A Minibinder Against an ANTAR Domain-Containing Protein, Residue by Residue

The target is an ANTAR domain-containing protein from Streptomyces.

Target sequence: MRDQENPRPSDEAGELEEKVAELRRAVVSHAVVDQAVGVVVAYCGLAPDAARDVLDDISRDSGTELRSVSERLVRWPHEGRLPDDLRRPLEAALDRRRGDTP

Starting minibinder, the first template: MEELRIELDGNVYEMAIDDDGRAYLSITDPDGDEYSLSFPFDEEDFDKAVYEFVDKAAYFSHSSESLRKVARFIGYFHGLFHAALRELKKQ

Predicted complex (target, then binder):
Amino acid sequence: MRDQENPRPSDEAGELEEKVAELRRAVVSHAVVDQAVGVVVAYCGLAPDAARDVLDDISRDSGTELRSVSERLVRWPHEGRLPDDLRRPLEAALDRRRGDTP
Amino acid sequence: MEELRIELDGNVYEMAIDDDGRAYLSITDPDGDEYSLSFPFDEEDFDKAVYEFVDKAAYFSHSSESLRKVARFIGYFHGLFHAALRELKKQ
């Protein structure tokens, strides 16, 4: 009850705080998946929507949760290589979408 | 190099990474006023710039749907930035 008794400067300030919290929560809750999309965009030359479809295909083909696939893909820039167990599903997904390799 | 742009409710959100090792983020509102950040490839400055950009983007956003799309856009930039940073630092 104590913190609710303090008047806020305006309803606009409270609404902005809620929007910031909502945006930060959305960024955090999807951060690794969205980052993996960005990595695929950069390394494979795909538009973001196509890159997201590639992630979904890898997850489906490997039976691995999307976040787990994404966590490994995010490490690709740090390690400079993609593990073989991800490379094959990635290549298959790329072939399915464009018929070309990046 | 890499350039991402989306338009939501009249606001234009852009990010770009150029070959000179600079990154920028911007929001242009419907009145043509522009908020922008420019910073070198540095992981510490990147984290601060993204957090500041989030605060500004929340101010410009009008709906929960717009907020979600901006959040996704920021995530894309984060992954793309690290991939690009890796390639520029390899010399």

The structures and the binding outcomes below are alike computed: models generated each interface, and scoring those models gave the predicted effect, with nothing measured.

Trial 1. The mutations are Arg72His + Gly75Trp, both in the binder's helix 2. On this prediction, the pair would make binding much weaker, so the template stays unchanged. In the template, binder Arg72 packs against target Asp34, while binder Gly75 only grazes target Asp34 and Gln35. With His72 and Trp75 the model finds no placement it can trust. A likely reason is that a large indole is forced in where glycine left almost no space, though the pair cannot be separated.

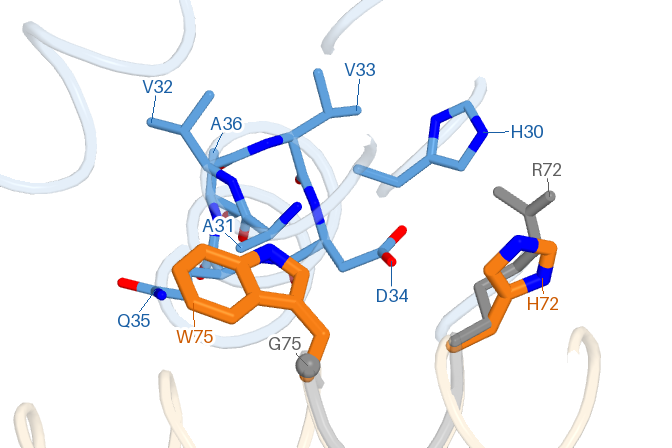
Close-up of Arg72His + Gly75Trp, with the variant laid onto the earlier design's pose: old side chains gray, new ones orange, and target residues, including Asp34 and Gln35, blue. These views use one predicted model apiece and draw its polar contacts as dashes; the discussion ignores those that don't recur across predictions.

Trial 2. The mutation is Ala83Glu, near the end of the binder's helix 2. Given this change, the model would expect binding that is greatly diminished, and the template is kept. Binder Ala83 lies against the ring of target Tyr43; Glu83 has no dependable modelled position there. The probable difficulty is a charged group placed where a small nonpolar one had met an aromatic ring.

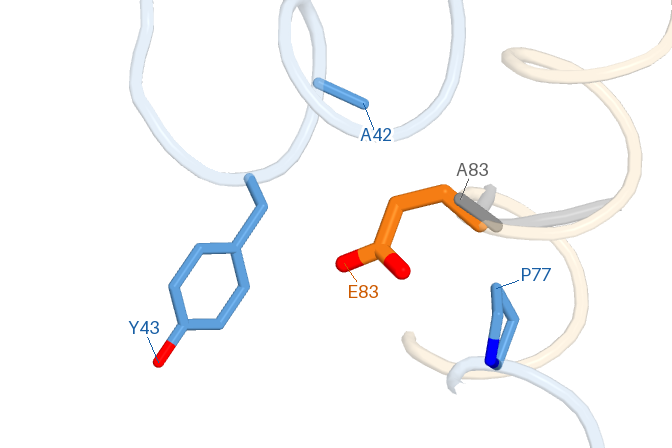
Close-up of Ala83Glu with target residues Ala42, Tyr43 and Pro77.

Trial 3. The mutation is Ala58Gly, in the binder's helix 1. Against the target, the variant is predicted to perform far worse than the template, which stands. Binder Ala58 packs on target Lys19 and Val20, and its backbone hydrogen-bonds to Lys19. For Gly58 the model gives no reliable arrangement. Glycine removes the methyl group that does the packing and also tends to loosen a helix, which may explain the loss.

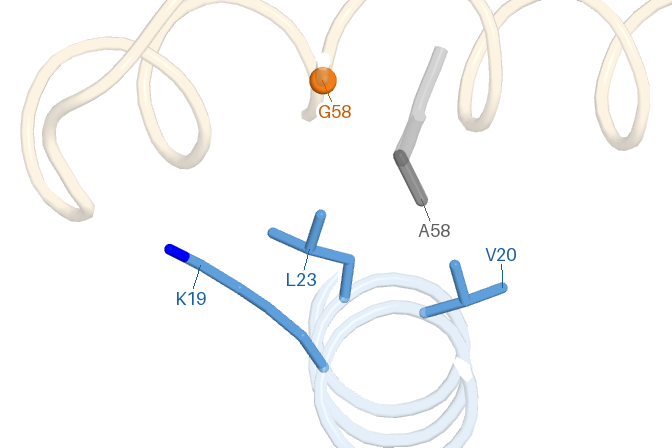
Close-up of Ala58Gly with target residues Lys19, Val20 and Leu23.

Trial 4. The mutation is Ala58Leu, at the same helix 1 position. With the template as the baseline, it lowers predicted affinity for the target, though less drastically than glycine, and it is not carried forward. Binder Leu58 still packs on target Lys19 and Val20 and adds Leu23, but the backbone hydrogen bonds to Lys19 from binder residues 58 and 61 both disappear. The larger side chain probably holds the backbone too far away to keep them.

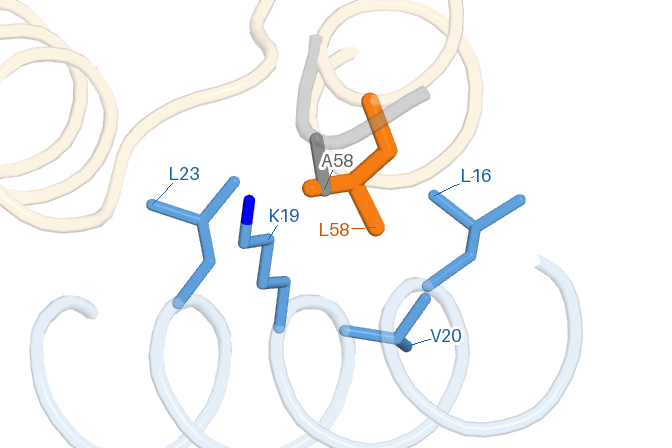
Close-up of Ala58Leu with target residues Leu16, Lys19, Val20 and Leu23.

Trial 5. The mutation is Ala71Ile, in the binder's helix 2. Looking at this change, the predicted binding verdict is strongly unfavorable, and the template remains. Binder Ala71 packs on target Ala26 and Val27, a contact between small nonpolar groups. Ile71 cannot be placed with confidence. Its chemistry still matches, so added bulk is the likelier fault.

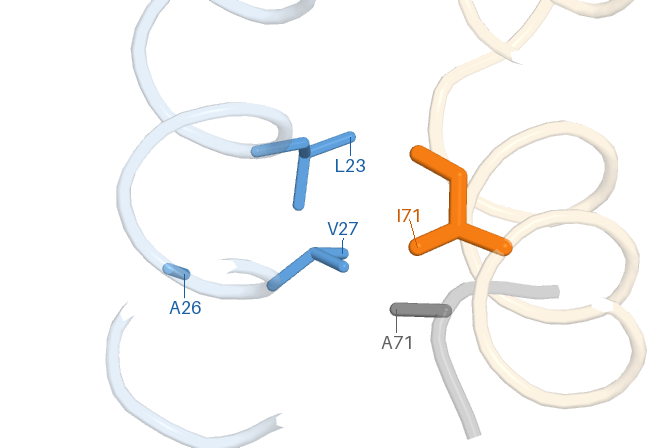
Close-up of Ala71Ile with target residues Leu23, Ala26 and Val27.

Trial 6. The mutation is Tyr51Asp, in the binder's helix 1. On this prediction, it would make binding stronger, and the variant becomes the new template. Binder Tyr51 merely brushes target Arg24. Asp51 forms a salt bridge with that arginine, and its backbone gains a hydrogen bond to it. Binder Asp55 already pairs with Arg24, so a second acid nearby plausibly suits the arginine's positive charge.

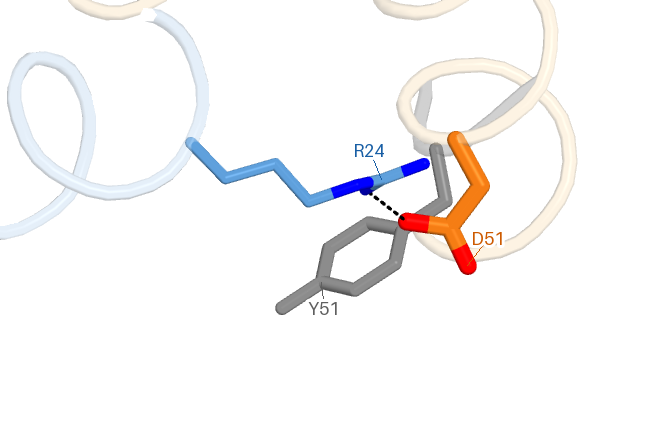
Close-up of Tyr51Asp with target residue Arg24.

Trial 7. The mutations are Tyr76Asp + Glu87Ile, both in the binder's helix 2. Given this pair, the model would expect binding that is greatly diminished; the template is retained. Binder Tyr76 packs on target Asp34, Val37 and Pro48, and binder Glu87 on target Tyr43. Neither replacement receives a trustworthy position. Asp76 gives up the ring and sets a negative charge near Asp34, a plausible cause, but Ile87 may share the blame.

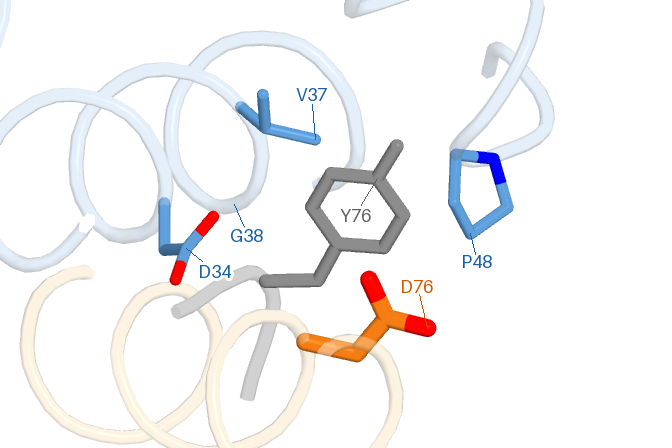
Close-up of Tyr76Asp with target residues Asp34, Val37, Gly38 and Pro48.

Trial 8. The mutation is Leu67Arg, in the binder's helix 2. Against the target, the variant is predicted to perform better than the template, and it takes over that role. Binder Leu67 packs on target Lys19, Glu22 and Leu23. Arg67 keeps all three contacts and adds a salt bridge with Glu22, which probably outweighs having a like charge close to Lys19. Elsewhere, binder Tyr59 gains packing on target Leu16, while binder Ala83 loses a contact with target Pro77.

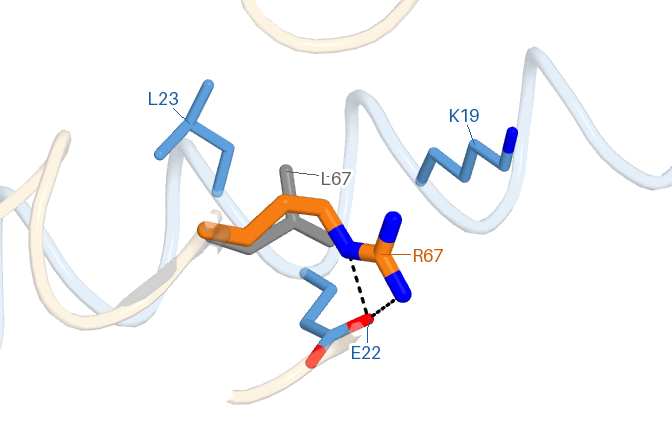
Close-up of Leu67Arg with target residues Lys19, Glu22 and Leu23.

Trial 9. The mutation is Lys90Arg, at the tail of the binder's helix 2. With the template as the baseline, it keeps predicted affinity for the target at about the same level, and it is not carried forward. Binder Lys90 has no lasting contact with the target, and Arg90 no more than skims target Gly80. One positive charge replaces another at the margin of the interface, so little change is unsurprising.

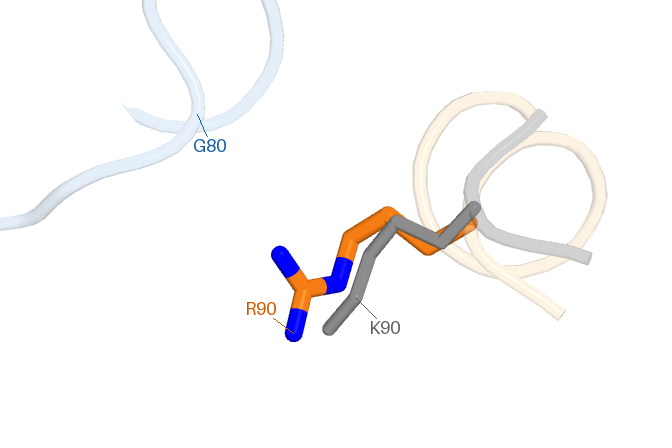
Close-up of Lys90Arg with target residue Gly80.

Trial 10. The mutations are Ala58Arg in the binder's helix 1 + Ser64Ala in its helix 2. Looking at the pair, the predicted binding verdict is strongly unfavorable, and the template holds. Binder Ala58 packs on target Lys19 and Val20; binder Ser64 hydrogen-bonds to target Glu22. Both new residues lack a convincing pose. Arg58 is bulky and brings positive charge toward Lys19, while Ala64 cannot replace the serine's hydrogen bond; either could be responsible.

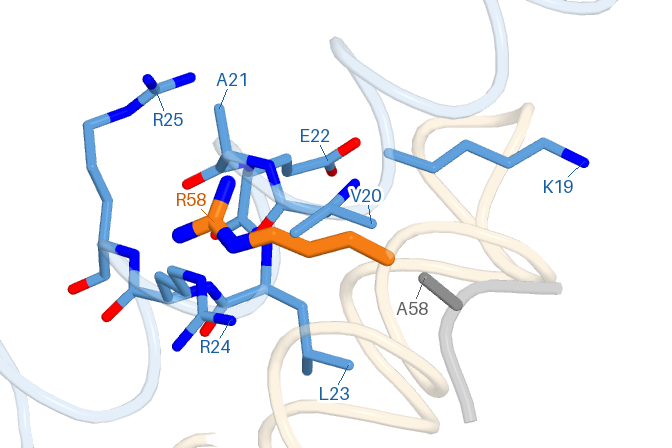
Close-up of Ala58Arg, laid onto the earlier design's pose, with target residues including Lys19, Val20 and Leu23.

Trial 11. The mutation is Ala71Leu, in the binder's helix 2. On this prediction, it would make binding much weaker, so the template does not change. Binder Ala71 sits against target Ala26 and Val27, and the model cannot settle Leu71 there. Isoleucine met the same fate, which suggests that size, more than the shape of the branching, is what this spot refuses.

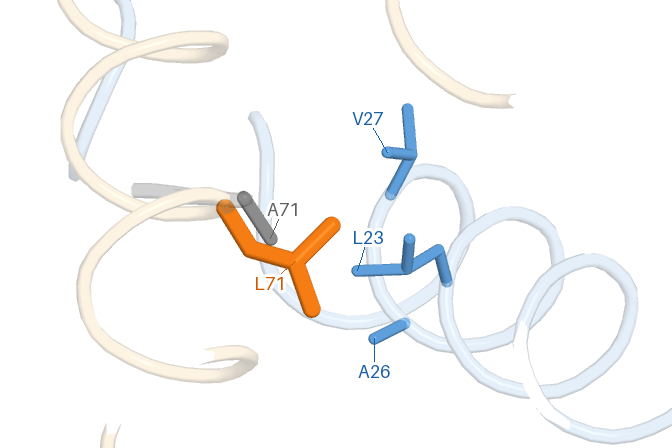
Close-up of Ala71Leu with target residues Leu23, Ala26 and Val27.

Trial 12. The mutations are Tyr76Ile + Gly79Thr, both in the binder's helix 2. Given this pair, the model would expect binding that is greatly diminished, and the template stays. Binder Tyr76 packs on target Asp34, Val37 and Pro48; binder Gly79 lightly touches target Gln35, Gly38 and Val39. Neither new side chain is placed dependably. Ile76 is nonpolar but lacks the aromatic ring, and Thr79 adds bulk at a close approach, so the cause remains shared.

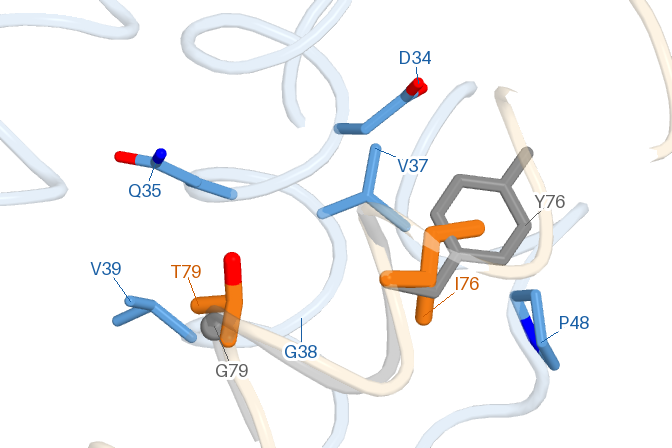
Close-up of Tyr76Ile + Gly79Thr with target residues including Asp34, Val37, Gly38 and Pro48.

Trial 13. The mutations are Val54Met in the binder's helix 1 + Ala83Tyr in its helix 2. Against the target, the variant is predicted to perform about on par with the template, which is kept. Met54 packs on target Leu23 and Arg24, as Val54 does. Tyr83 keeps the contact with target Tyr43 and adds Ala42 and Trp76, but binder Glu87 loses its own packing on Tyr43. Gain and loss may roughly cancel.

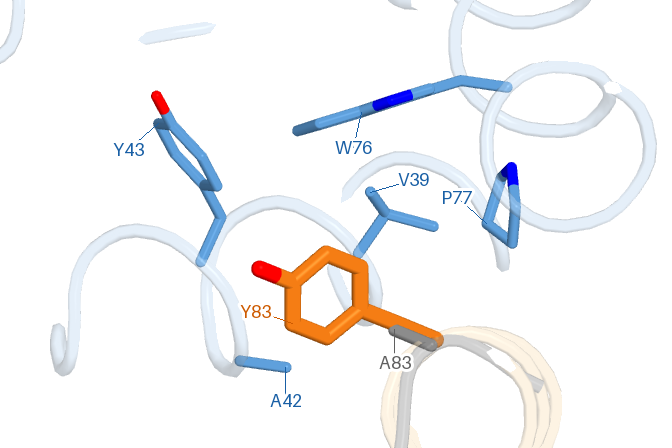
Close-up of Ala83Tyr with target residues Val39, Ala42, Tyr43, Trp76 and Pro77.

Trial 14. The mutation is Arg72Tyr, in the binder's helix 2. With the template as the baseline, it greatly lowers predicted affinity for the target, and it is dropped. Binder Arg72 packs on target Asp34; Tyr72 does too, and adds His30. Yet contacts with target Arg24 are lost in helix 1: the backbone hydrogen bond of binder Asp51 and the packing of binder Val54. Losing a positive charge beside Asp34 may also matter.

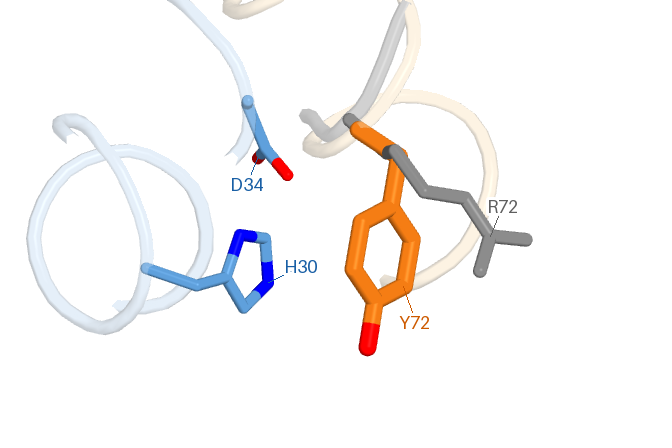
Close-up of Arg72Tyr with target residues His30 and Asp34.

Trial 15. The mutations are His78Tyr + Leu80Phe, both in the binder's helix 2. Looking at the pair, the predicted binding verdict is unfavorable, and the template stands. Tyr78 still packs on target Gln35 but lacks the hydrogen bond His78 makes to it. Phe80 keeps Leu80's contact with target Gly38 and reaches Val41 and Ala42. Binder Ala83 regains target Pro77, while binder Tyr59 loses Leu16. These mixed changes do not clearly explain the result.

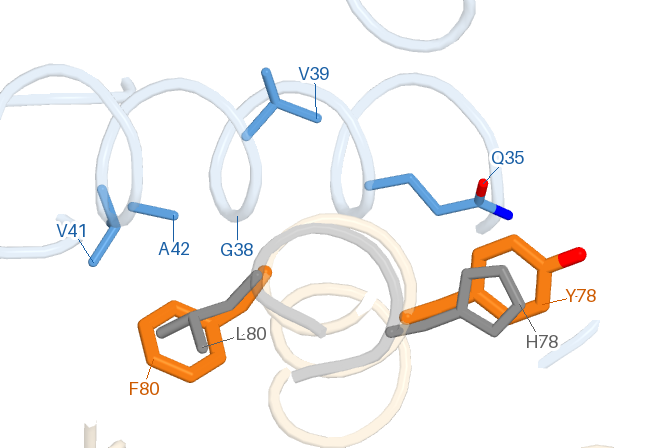
Close-up of His78Tyr + Leu80Phe with target residues Gln35, Gly38, Val39, Val41 and Ala42.

Trial 16. The mutations are Leu80Met + Arg86Ala, both in the binder's helix 2. On this prediction, the pair would make binding stronger, and the variant becomes the template. Met80 packs on target Gly38, Val41 and Ala42, where Leu80 touched only Gly38. Ala86 keeps Arg86's contact with target Pro77, and binder Asp51 loses its backbone hydrogen bond to target Arg24. Methionine's slim, flexible chain may suit the site, but the gain belongs to the pair.

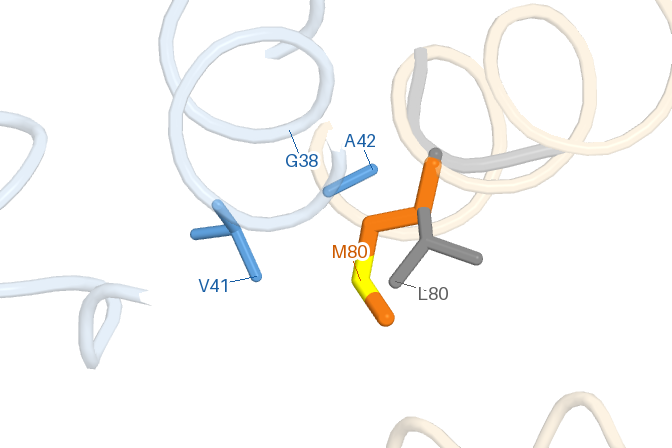
Close-up of Leu80Met with target residues Gly38, Val41 and Ala42.

The overall best design is the one from Trial 16, carrying Tyr51Asp, Leu67Arg, Leu80Met and Arg86Ala. Its predicted binding is far better than that of the starting minibinder.

Best design: MEELRIELDGNVYEMAIDDDGRAYLSITDPDGDEYSLSFPFDEEDFDKAVDEFVDKAAYFSHSSESRRKVARFIGYFHGMFHAALAELKKQ

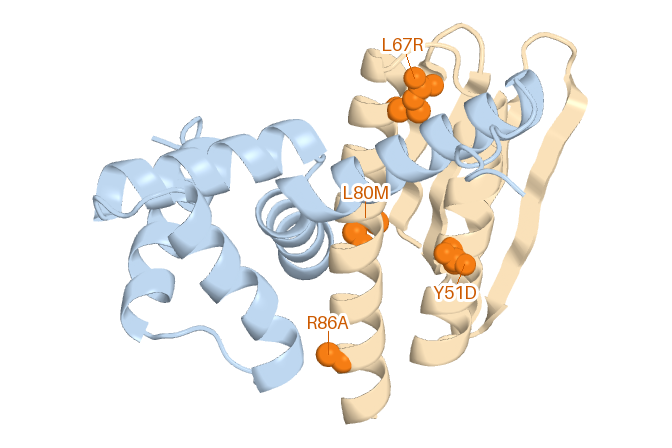
The whole complex, target pale blue and binder pale orange, with the side chains that differ from the starting design shown as orange spheres.

What this target wants from a binder, so far as the predictions show, is two helices with small residues at the tight contacts and charges matched to its own. Binder positions 51 and 55 favor acids, which pair with target Arg24. Position 67 favors arginine, which pairs with target Glu22 while still packing on Leu23. Position 72 seems best left as arginine near target Asp34: tyrosine alone is predicted to cost much, and histidine fails in a pair.

Positions 58 and 71 favor alanine. At 58, glycine and leucine each weaken predicted binding, and arginine does so alongside a second mutation; at 71, both isoleucine and leucine are strongly disfavored. Position 83, facing target Tyr43, rejects glutamate but appears to accept tyrosine, at least beside Val54Met. Tyrosine is the safer choice at 76, against target Val37 and Pro48, though both alternatives were tried only in pairs. Position 80 seems to suit methionine, reaching target Val41 and Ala42, but contacts alone do not show why the pair containing phenylalanine fares worse.

The predictions therefore favor avoiding bulk at the alanine contacts, avoiding a negative charge against target Tyr43 at position 83, and spending little effort on position 90, at the edge of the interface.